How does a small helical protein hold a surface on which hydrocarbon, charge and exposed backbone lie side by side? This site on a bacterial DNA-deoxyinosine glycosylase mixes helical leucines and isoleucines with acidic and basic side chains, next to largely polar loops. Covering its nonpolar groups can pay, but every polar group stripped of water needs a new partner.

The target sequence is: MKGDDIILIHPYEPVYDKNSKIFILGTFPSVASREANFFYGHPRNRFWKVLACLTQNDVPQNIEEKKSMLLDNNIALWDVIKSCDIEKSKDSSIINPVPNDLSEIFAEASIKAVFANGRKAQELYTKFCYPKTGIKAIFLPSTSPANASYNMERLIKEWSIILEYFK

The starting minibinder, 81 residues long, is: SVSTMIRIGIIVLEKFLKFGQLEKMIKAAKKLYRSIKAIKGGDPKLAKLFKKFLKKLQKAKNLKEAEKILEKFKKEFEASQ

The predicted pose of the binder on its target:
Amino acid sequence: MKGDDIILIHPYEPVYDKNSKIFILGTFPSVASREANFFYGHPRNRFWKVLACLTQNDVPQNIEEKKSMLLDNNIALWDVIKSCDIEKSKDSSIINPVPNDLSEIFAEASIKAVFANGRKAQELYTKFCYPKTGIKAIFLPSTSPANASYNMERLIKEWSIILEYFK
Amino acid sequence: SVSTMIRIGIIVLEKFLKFGQLEKMIKAAKKLYRSIKAIKGGDPKLAKLFKKFLKKLQKAKNLKEAEKILEKFKKEFEASQ
């Protein structure tokens, strides 16, 4: 038992407004996202490309364009985990998770559907958030480059379910 | 590649059609056409085929017409592959 765990705290406020209709949740920002100062900042993460395709936008190039694309399409964005511990290495294990409190978002916006970007996000949401929100998270395959079984075509096919809620 | 871009685009167009969203379907097709034209090295035959499809789709009066136009385009596209 060497050294203390490193405590990570989610650095970003949620993106939403009163018009948000769908809520997309990941687990916690990757190292690359934290270095880029915004959600899904890894150059190979397909999140912004997938949403740009589905919302009929050019791929956003900066934080302001990313926020505008989300809000103009009534999409709320955050992650399930507020804080967690990481042992020594940068593995994918989430230790001692503390969830974000979603209650203000659900109080202000009339969220019709919740989507989890990846299985881990869905599992954590179900455990920590669903009991308060009352809306089950719909699974979406992870946009992370680590999800090698999903190319862009397969991601678009599975993610296209969100279009039902843009009516 | 242009072919891959069209395959992905068809998925989106079919979803808008399924959900009864003709205006969004047309908007998506217009954006796809601009993307096809912007590719360096391009594919003039596929661009022409897609333009023909887009012109017909823009004139569609209802979802049934749009569905027929899309299905015809899908057959022509697959035949070109």

All structures and outcomes described here are computed predictions, and none has been measured. Each step tests one mutation in the incumbent, the best design so far.

## Step 1: A to K at position 38

The likely effect of A to K at position 38 is that binding gets neither stronger nor weaker. The alanine, on the binder's second helix, has no lasting contact with the target, and lysine only grazes the target's D58. The opposite charges form no salt bridge, and the starting design remains the incumbent.

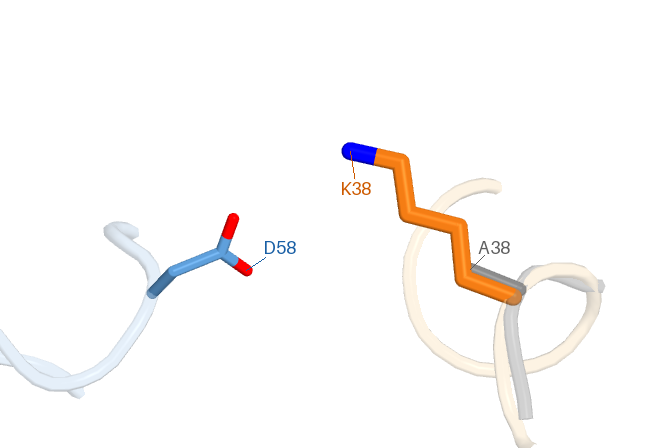
A to K at position 38 near target D58, with the old binder overlaid on the new pose, the old side chain gray, the new one orange and the target residue blue. Dashes in these pictures mark polar contacts in a single prediction; only those that persist from model to model count as bonds in the text.

## Step 2: K to A at position 15

The predicted binding verdict on K to A at position 15 is greatly improved. Lysine, on the binder's first helix, rests against target S160, whereas alanine just brushes S160 and L163. Binder Q21 also gains a hydrogen bond to the backbone of target L163. Removing a long, charged side chain may let the neighbouring surfaces settle together. The mutation is kept.

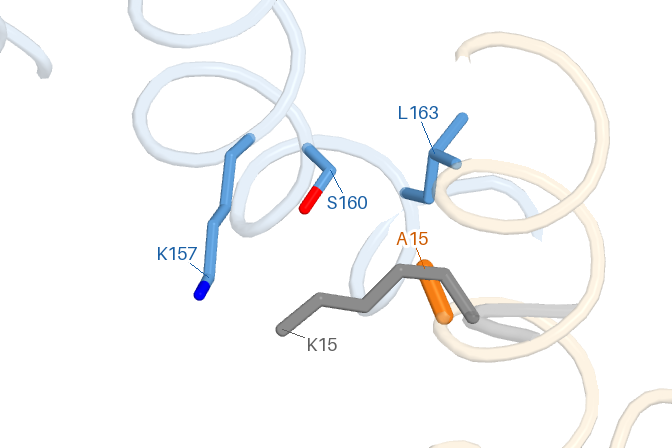
K to A at position 15, with target K157, S160 and L163.

## Step 3: S to R at position 35

For S to R at position 35, the computed call is that binding is flat. Serine makes no steady contact, while arginine lies against target N57 and forms a salt bridge with D58. Binder I8, V12 and K24 also pick up target C53, L54 and K167, respectively. The added contacts bring no clear benefit, and the incumbent stands.

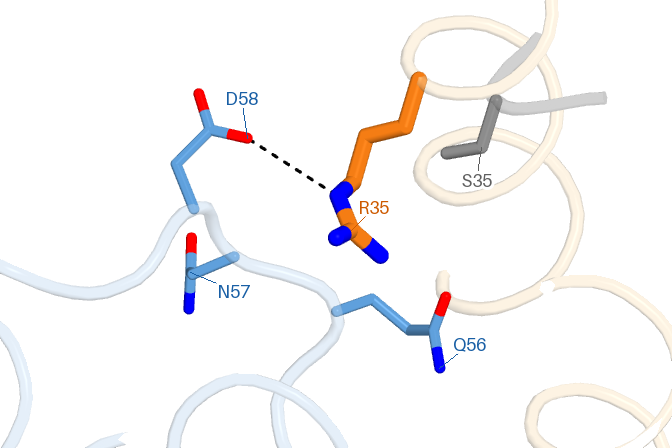
S to R at position 35, with target Q56, N57 and D58.

## Step 4: K to N at position 24

Under K to N at position 24, the binder's modelled affinity moves upward. Lysine, on the second helix, donates a hydrogen bond to the backbone of target F166; asparagine gives this up and only skims F166 and K167. The contacts do not explain the gain, though removing a positive charge near target K167 may help. N24 joins A15 in the incumbent.

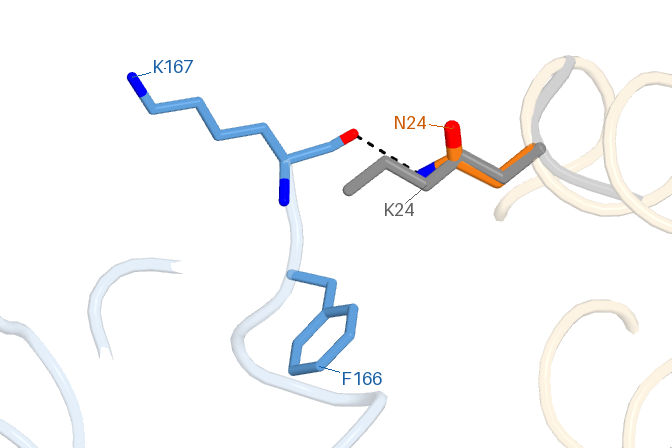
K to N at position 24, with target F166 and K167.

## Step 5: N to W at position 24

N to W at position 24 is expected to make binding weaker. Despite its size, tryptophan touches target F166 and K167 as lightly as asparagine does, and binder F16 loses its contact with target Q56. The indole appears to add bulk without finding a seat, so N24 stays.

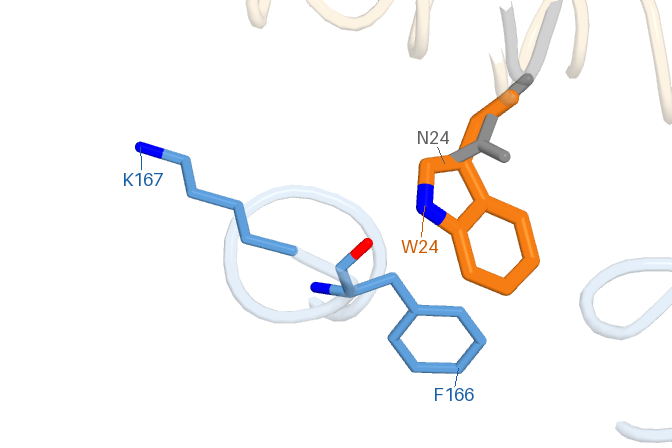
N to W at position 24, with target F166 and K167.

## Step 6: F to E at position 19

The verdict on F to E at position 19 is that predicted binding is greatly worsened. Phenylalanine, on the first helix, sits against target I161, L163 and E164. The glutamate variant cannot be placed reliably, so its contacts are unknown. Losing the ring and bringing a carboxylate near target E164 are both plausible costs. The mutation is dropped.

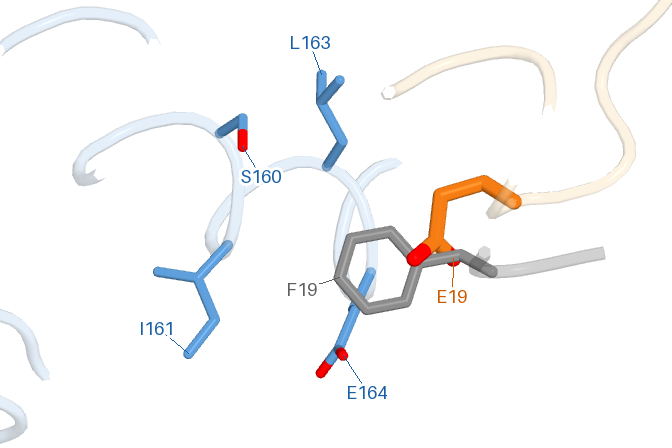
F to E at position 19, with target S160, I161, L163 and E164.

## Step 7: F to H at position 19

Here is the call for F to H at position 19: predicted binding is sharply down. Histidine retains target L163 and E164 but misses I161. Along the same helix, binder R7 loses target E153, and binder I8 loses E153 and I156. New contacts from binder K27 and the A28 backbone to target Q56 do not compensate. A smaller, more polar ring seems a poor match for this patch, and F19 remains.

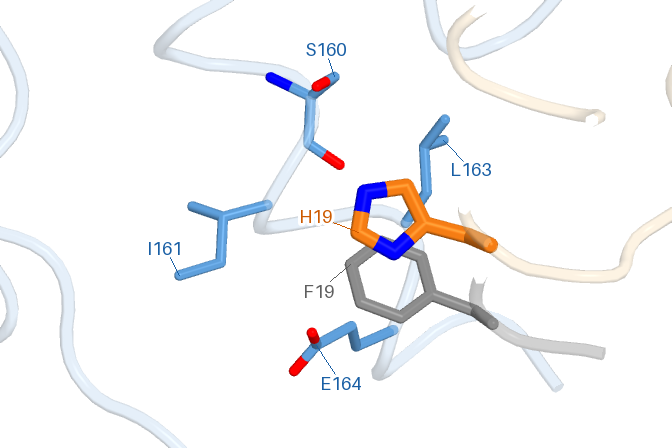
F to H at position 19, with target S160, I161, L163 and E164.

## Step 8: A to Q at position 15

Under A to Q at position 15, computed affinity moves downward. Glutamine replaces alanine's light touch on target S160 and L163 with fuller contact against S160, as lysine has in the starting design. Because glutamine is neutral, size looks a likelier problem here than charge alone. The incumbent keeps A15.

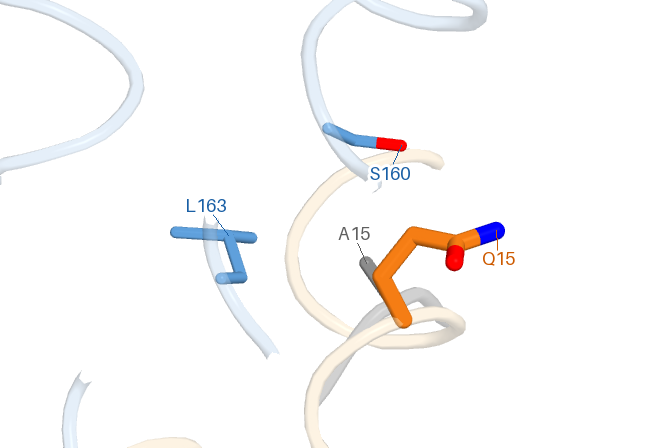
A to Q at position 15, with target S160 and L163.

## Step 9: F to R at position 19

The predicted effect of F to R at position 19 is weaker binding. Arginine still lies against target L163 and E164, and adds a salt bridge to E164. However, it lacks phenylalanine's contact with target I161, and binder I8 parts from target I156. The ion pair apparently cannot repay the lost nonpolar packing, and the mutation is set aside.

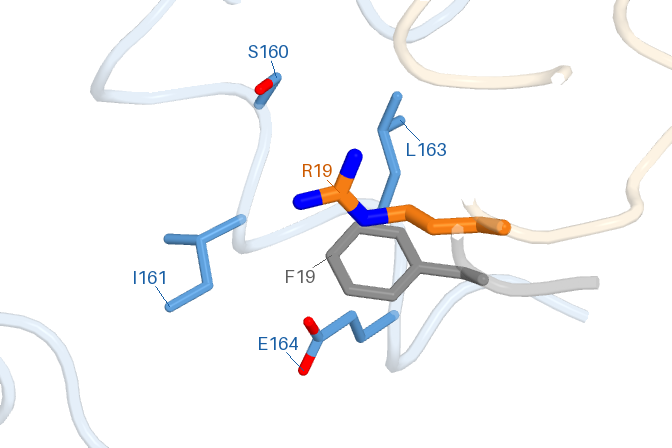
F to R at position 19, with target S160, I161, L163 and E164.

## Step 10: I to S at position 39

The modelled verdict on I to S at position 39 is that binding holds steady. Neither side chain at this binder loop position keeps contact with the target, which probably explains why a marked change in polarity matters so little. The incumbent is unchanged.

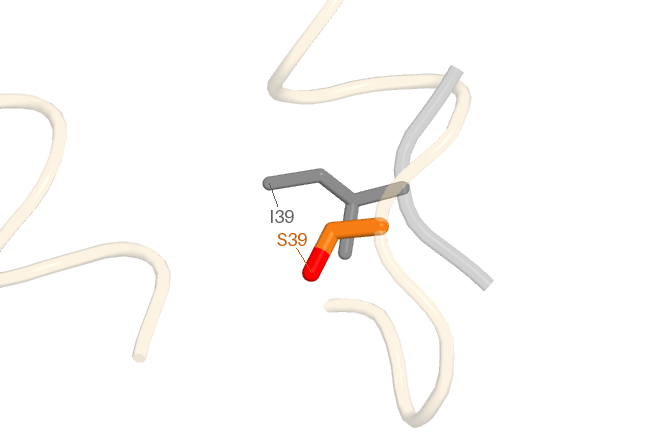
I to S at position 39, with no target residue near enough to be drawn.

## Step 11: F to D at position 16

For F to D at position 16, the call is that expected binding is far down. Phenylalanine reaches from the first helix to both Q56 and L163 of the target. Aspartate scarcely meets L163, and binder K31 loses a hydrogen bond to the backbone of target Q56. A short, strongly hydrated carboxylate is presumably a poor neighbour for leucine. F16 is retained.

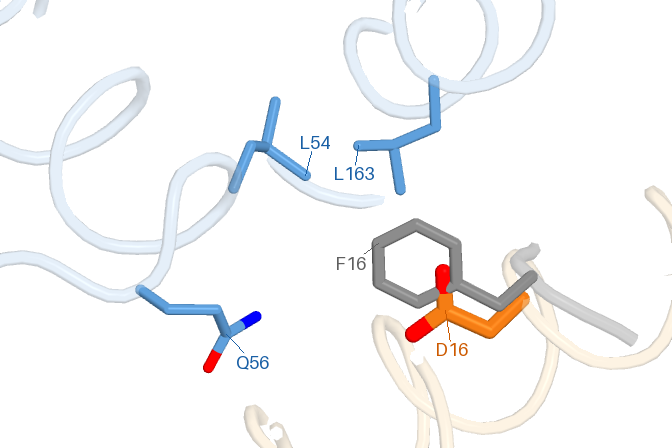
F to D at position 16, with target L54, Q56 and L163.

## Step 12: S to R at position 35

Under S to R at position 35, now made with N24 in the binder, predicted affinity moves upward. Where serine has no stable partner, arginine extends from the second helix along target Q56 and N57 to a salt bridge with D58. Binder I8 and V12 gain target C53 and L54, respectively; binder F16 trades target Q56 for F166; and binder K31 loses its hydrogen bond to the Q56 backbone.

The same mutation makes little difference in step 3, and the two backgrounds differ only at position 24. The arginine's value thus seems to depend on context, since the salt bridge forms both times. R35 enters the incumbent.

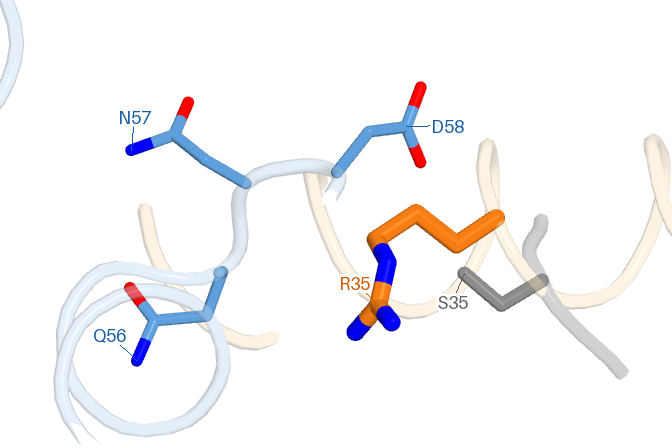
S to R at position 35, with target Q56, N57 and D58.

## Step 13: Q to M at position 21

The expected effect of Q to M at position 21 is that binding gets weaker. From the loop between the binder's helices, glutamine hydrogen-bonds to the backbone of target L163 and E164 and leans on K167. Methionine touches E164 and K167 but has no amide to make those bonds, which probably accounts for the loss. Binder F16 also leaves target F166, although binder K31 gains a hydrogen bond to target N57. Q21 stays.

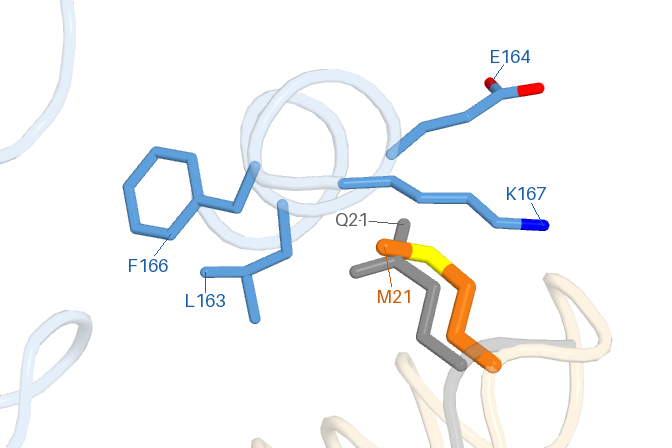
Q to M at position 21, with target L163, E164, F166 and K167.

## Step 14: A to L at position 28

The computed verdict on A to L at position 28 is worsened binding. Alanine, on the second helix, hardly reaches target Q56, whereas leucine packs against it. That contact alone does not explain the result; the branched hydrocarbon may crowd the polar loop or screen it from water. The incumbent keeps A28.

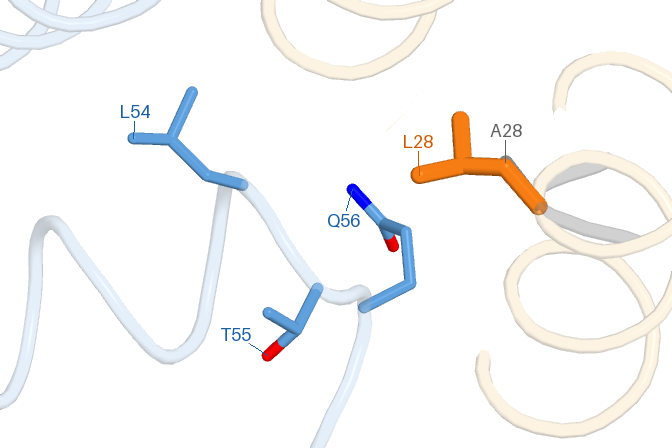
A to L at position 28, with target L54, T55 and Q56.

## Step 15: I to Q at position 8

Here is the call for I to Q at position 8: modelled binding is up. Isoleucine, on the first helix, contacts target C53 and I156. Glutamine keeps I156, while binder V12 takes over C53. No new hydrogen bond appears, so the cause is uncertain, but a side chain without branching near the backbone may let the helix sit more comfortably. Q8 is carried forward.

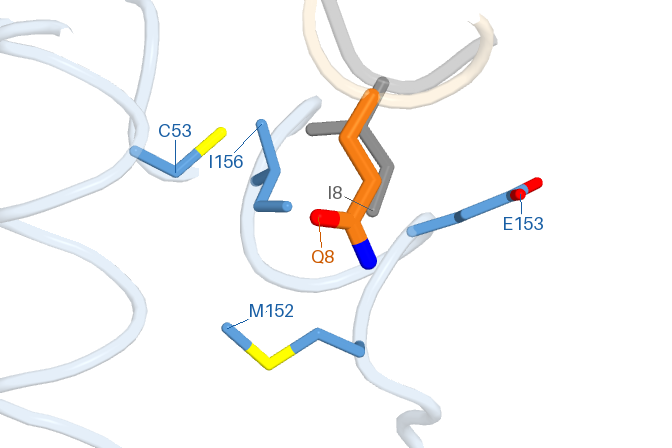
I to Q at position 8, with target C53, M152, E153 and I156.

## Step 16: F to R at position 19

Under F to R at position 19, now alongside Q8 and R35 in the binder, predicted affinity moves downward. Arginine again forms a salt bridge with target E164, but lacks the ring's contacts with both I161 and L163. Binder F16 loses target F166, and binder Q21 loses its hydrogen bond to the E164 backbone. As in step 9, charge pairing seems a poor exchange for nonpolar contact, and F19 stays.

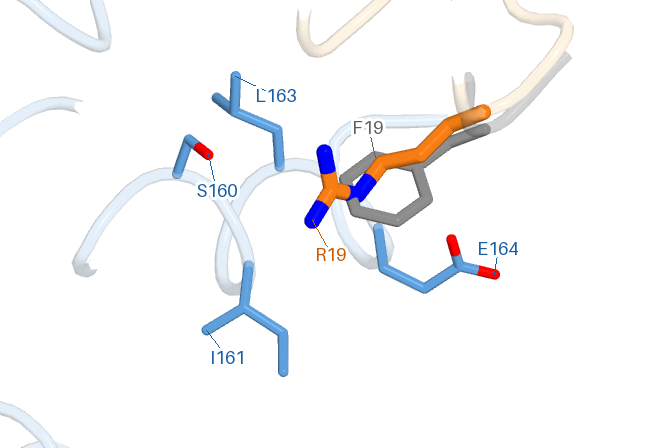
F to R at position 19, with target S160, I161, L163 and E164.

## What the site asks of a binder

The best design is the incumbent from step 15. It carries Q8, A15, N24 and R35, ranks far above the start in predicted binding, and has a confidently modelled interface.

Its sequence is: SVSTMIRQGIIVLEAFLKFGQLENMIKAAKKLYRRIKAIKGGDPKLAKLFKKFLKKLQKAKNLKEAEKILEKFKKEFEASQ

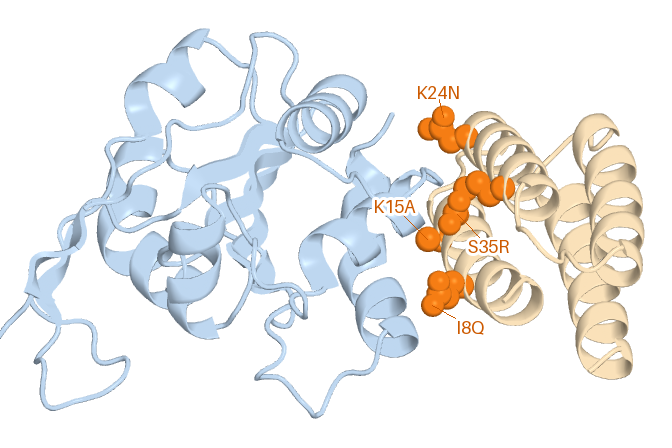
The whole final complex, with the target pale blue, the binder pale orange and the side chains that differ from the start as orange spheres.

The predictions favor an aromatic centre on the binder's first helix, with F16 against target L163 and F166, and F19 against target I161, L163 and E164. They prefer a small residue at position 15, and glutamine over isoleucine at position 8, beside target I156. On the same helix, R7 pairs with target E153, I11 covers target E153, I156 and K157, and V12 meets target C53 and L54, although no step tests these positions.

Around that centre, the predictions favor polar side chains: glutamine at position 21 to bond with the target backbone at L163 and E164, asparagine over lysine or tryptophan at position 24 and, with that asparagine present, arginine at position 35 to engage target Q56, N57 and D58. Binder K31 and L32, also untested, rest against target Q56, and K31 bonds to the backbone of target T55.

They count against polar or charged replacements for either phenylalanine, even one that forms a salt bridge, and against long side chains at position 15, leucine at position 28 and loss of the amide at position 21.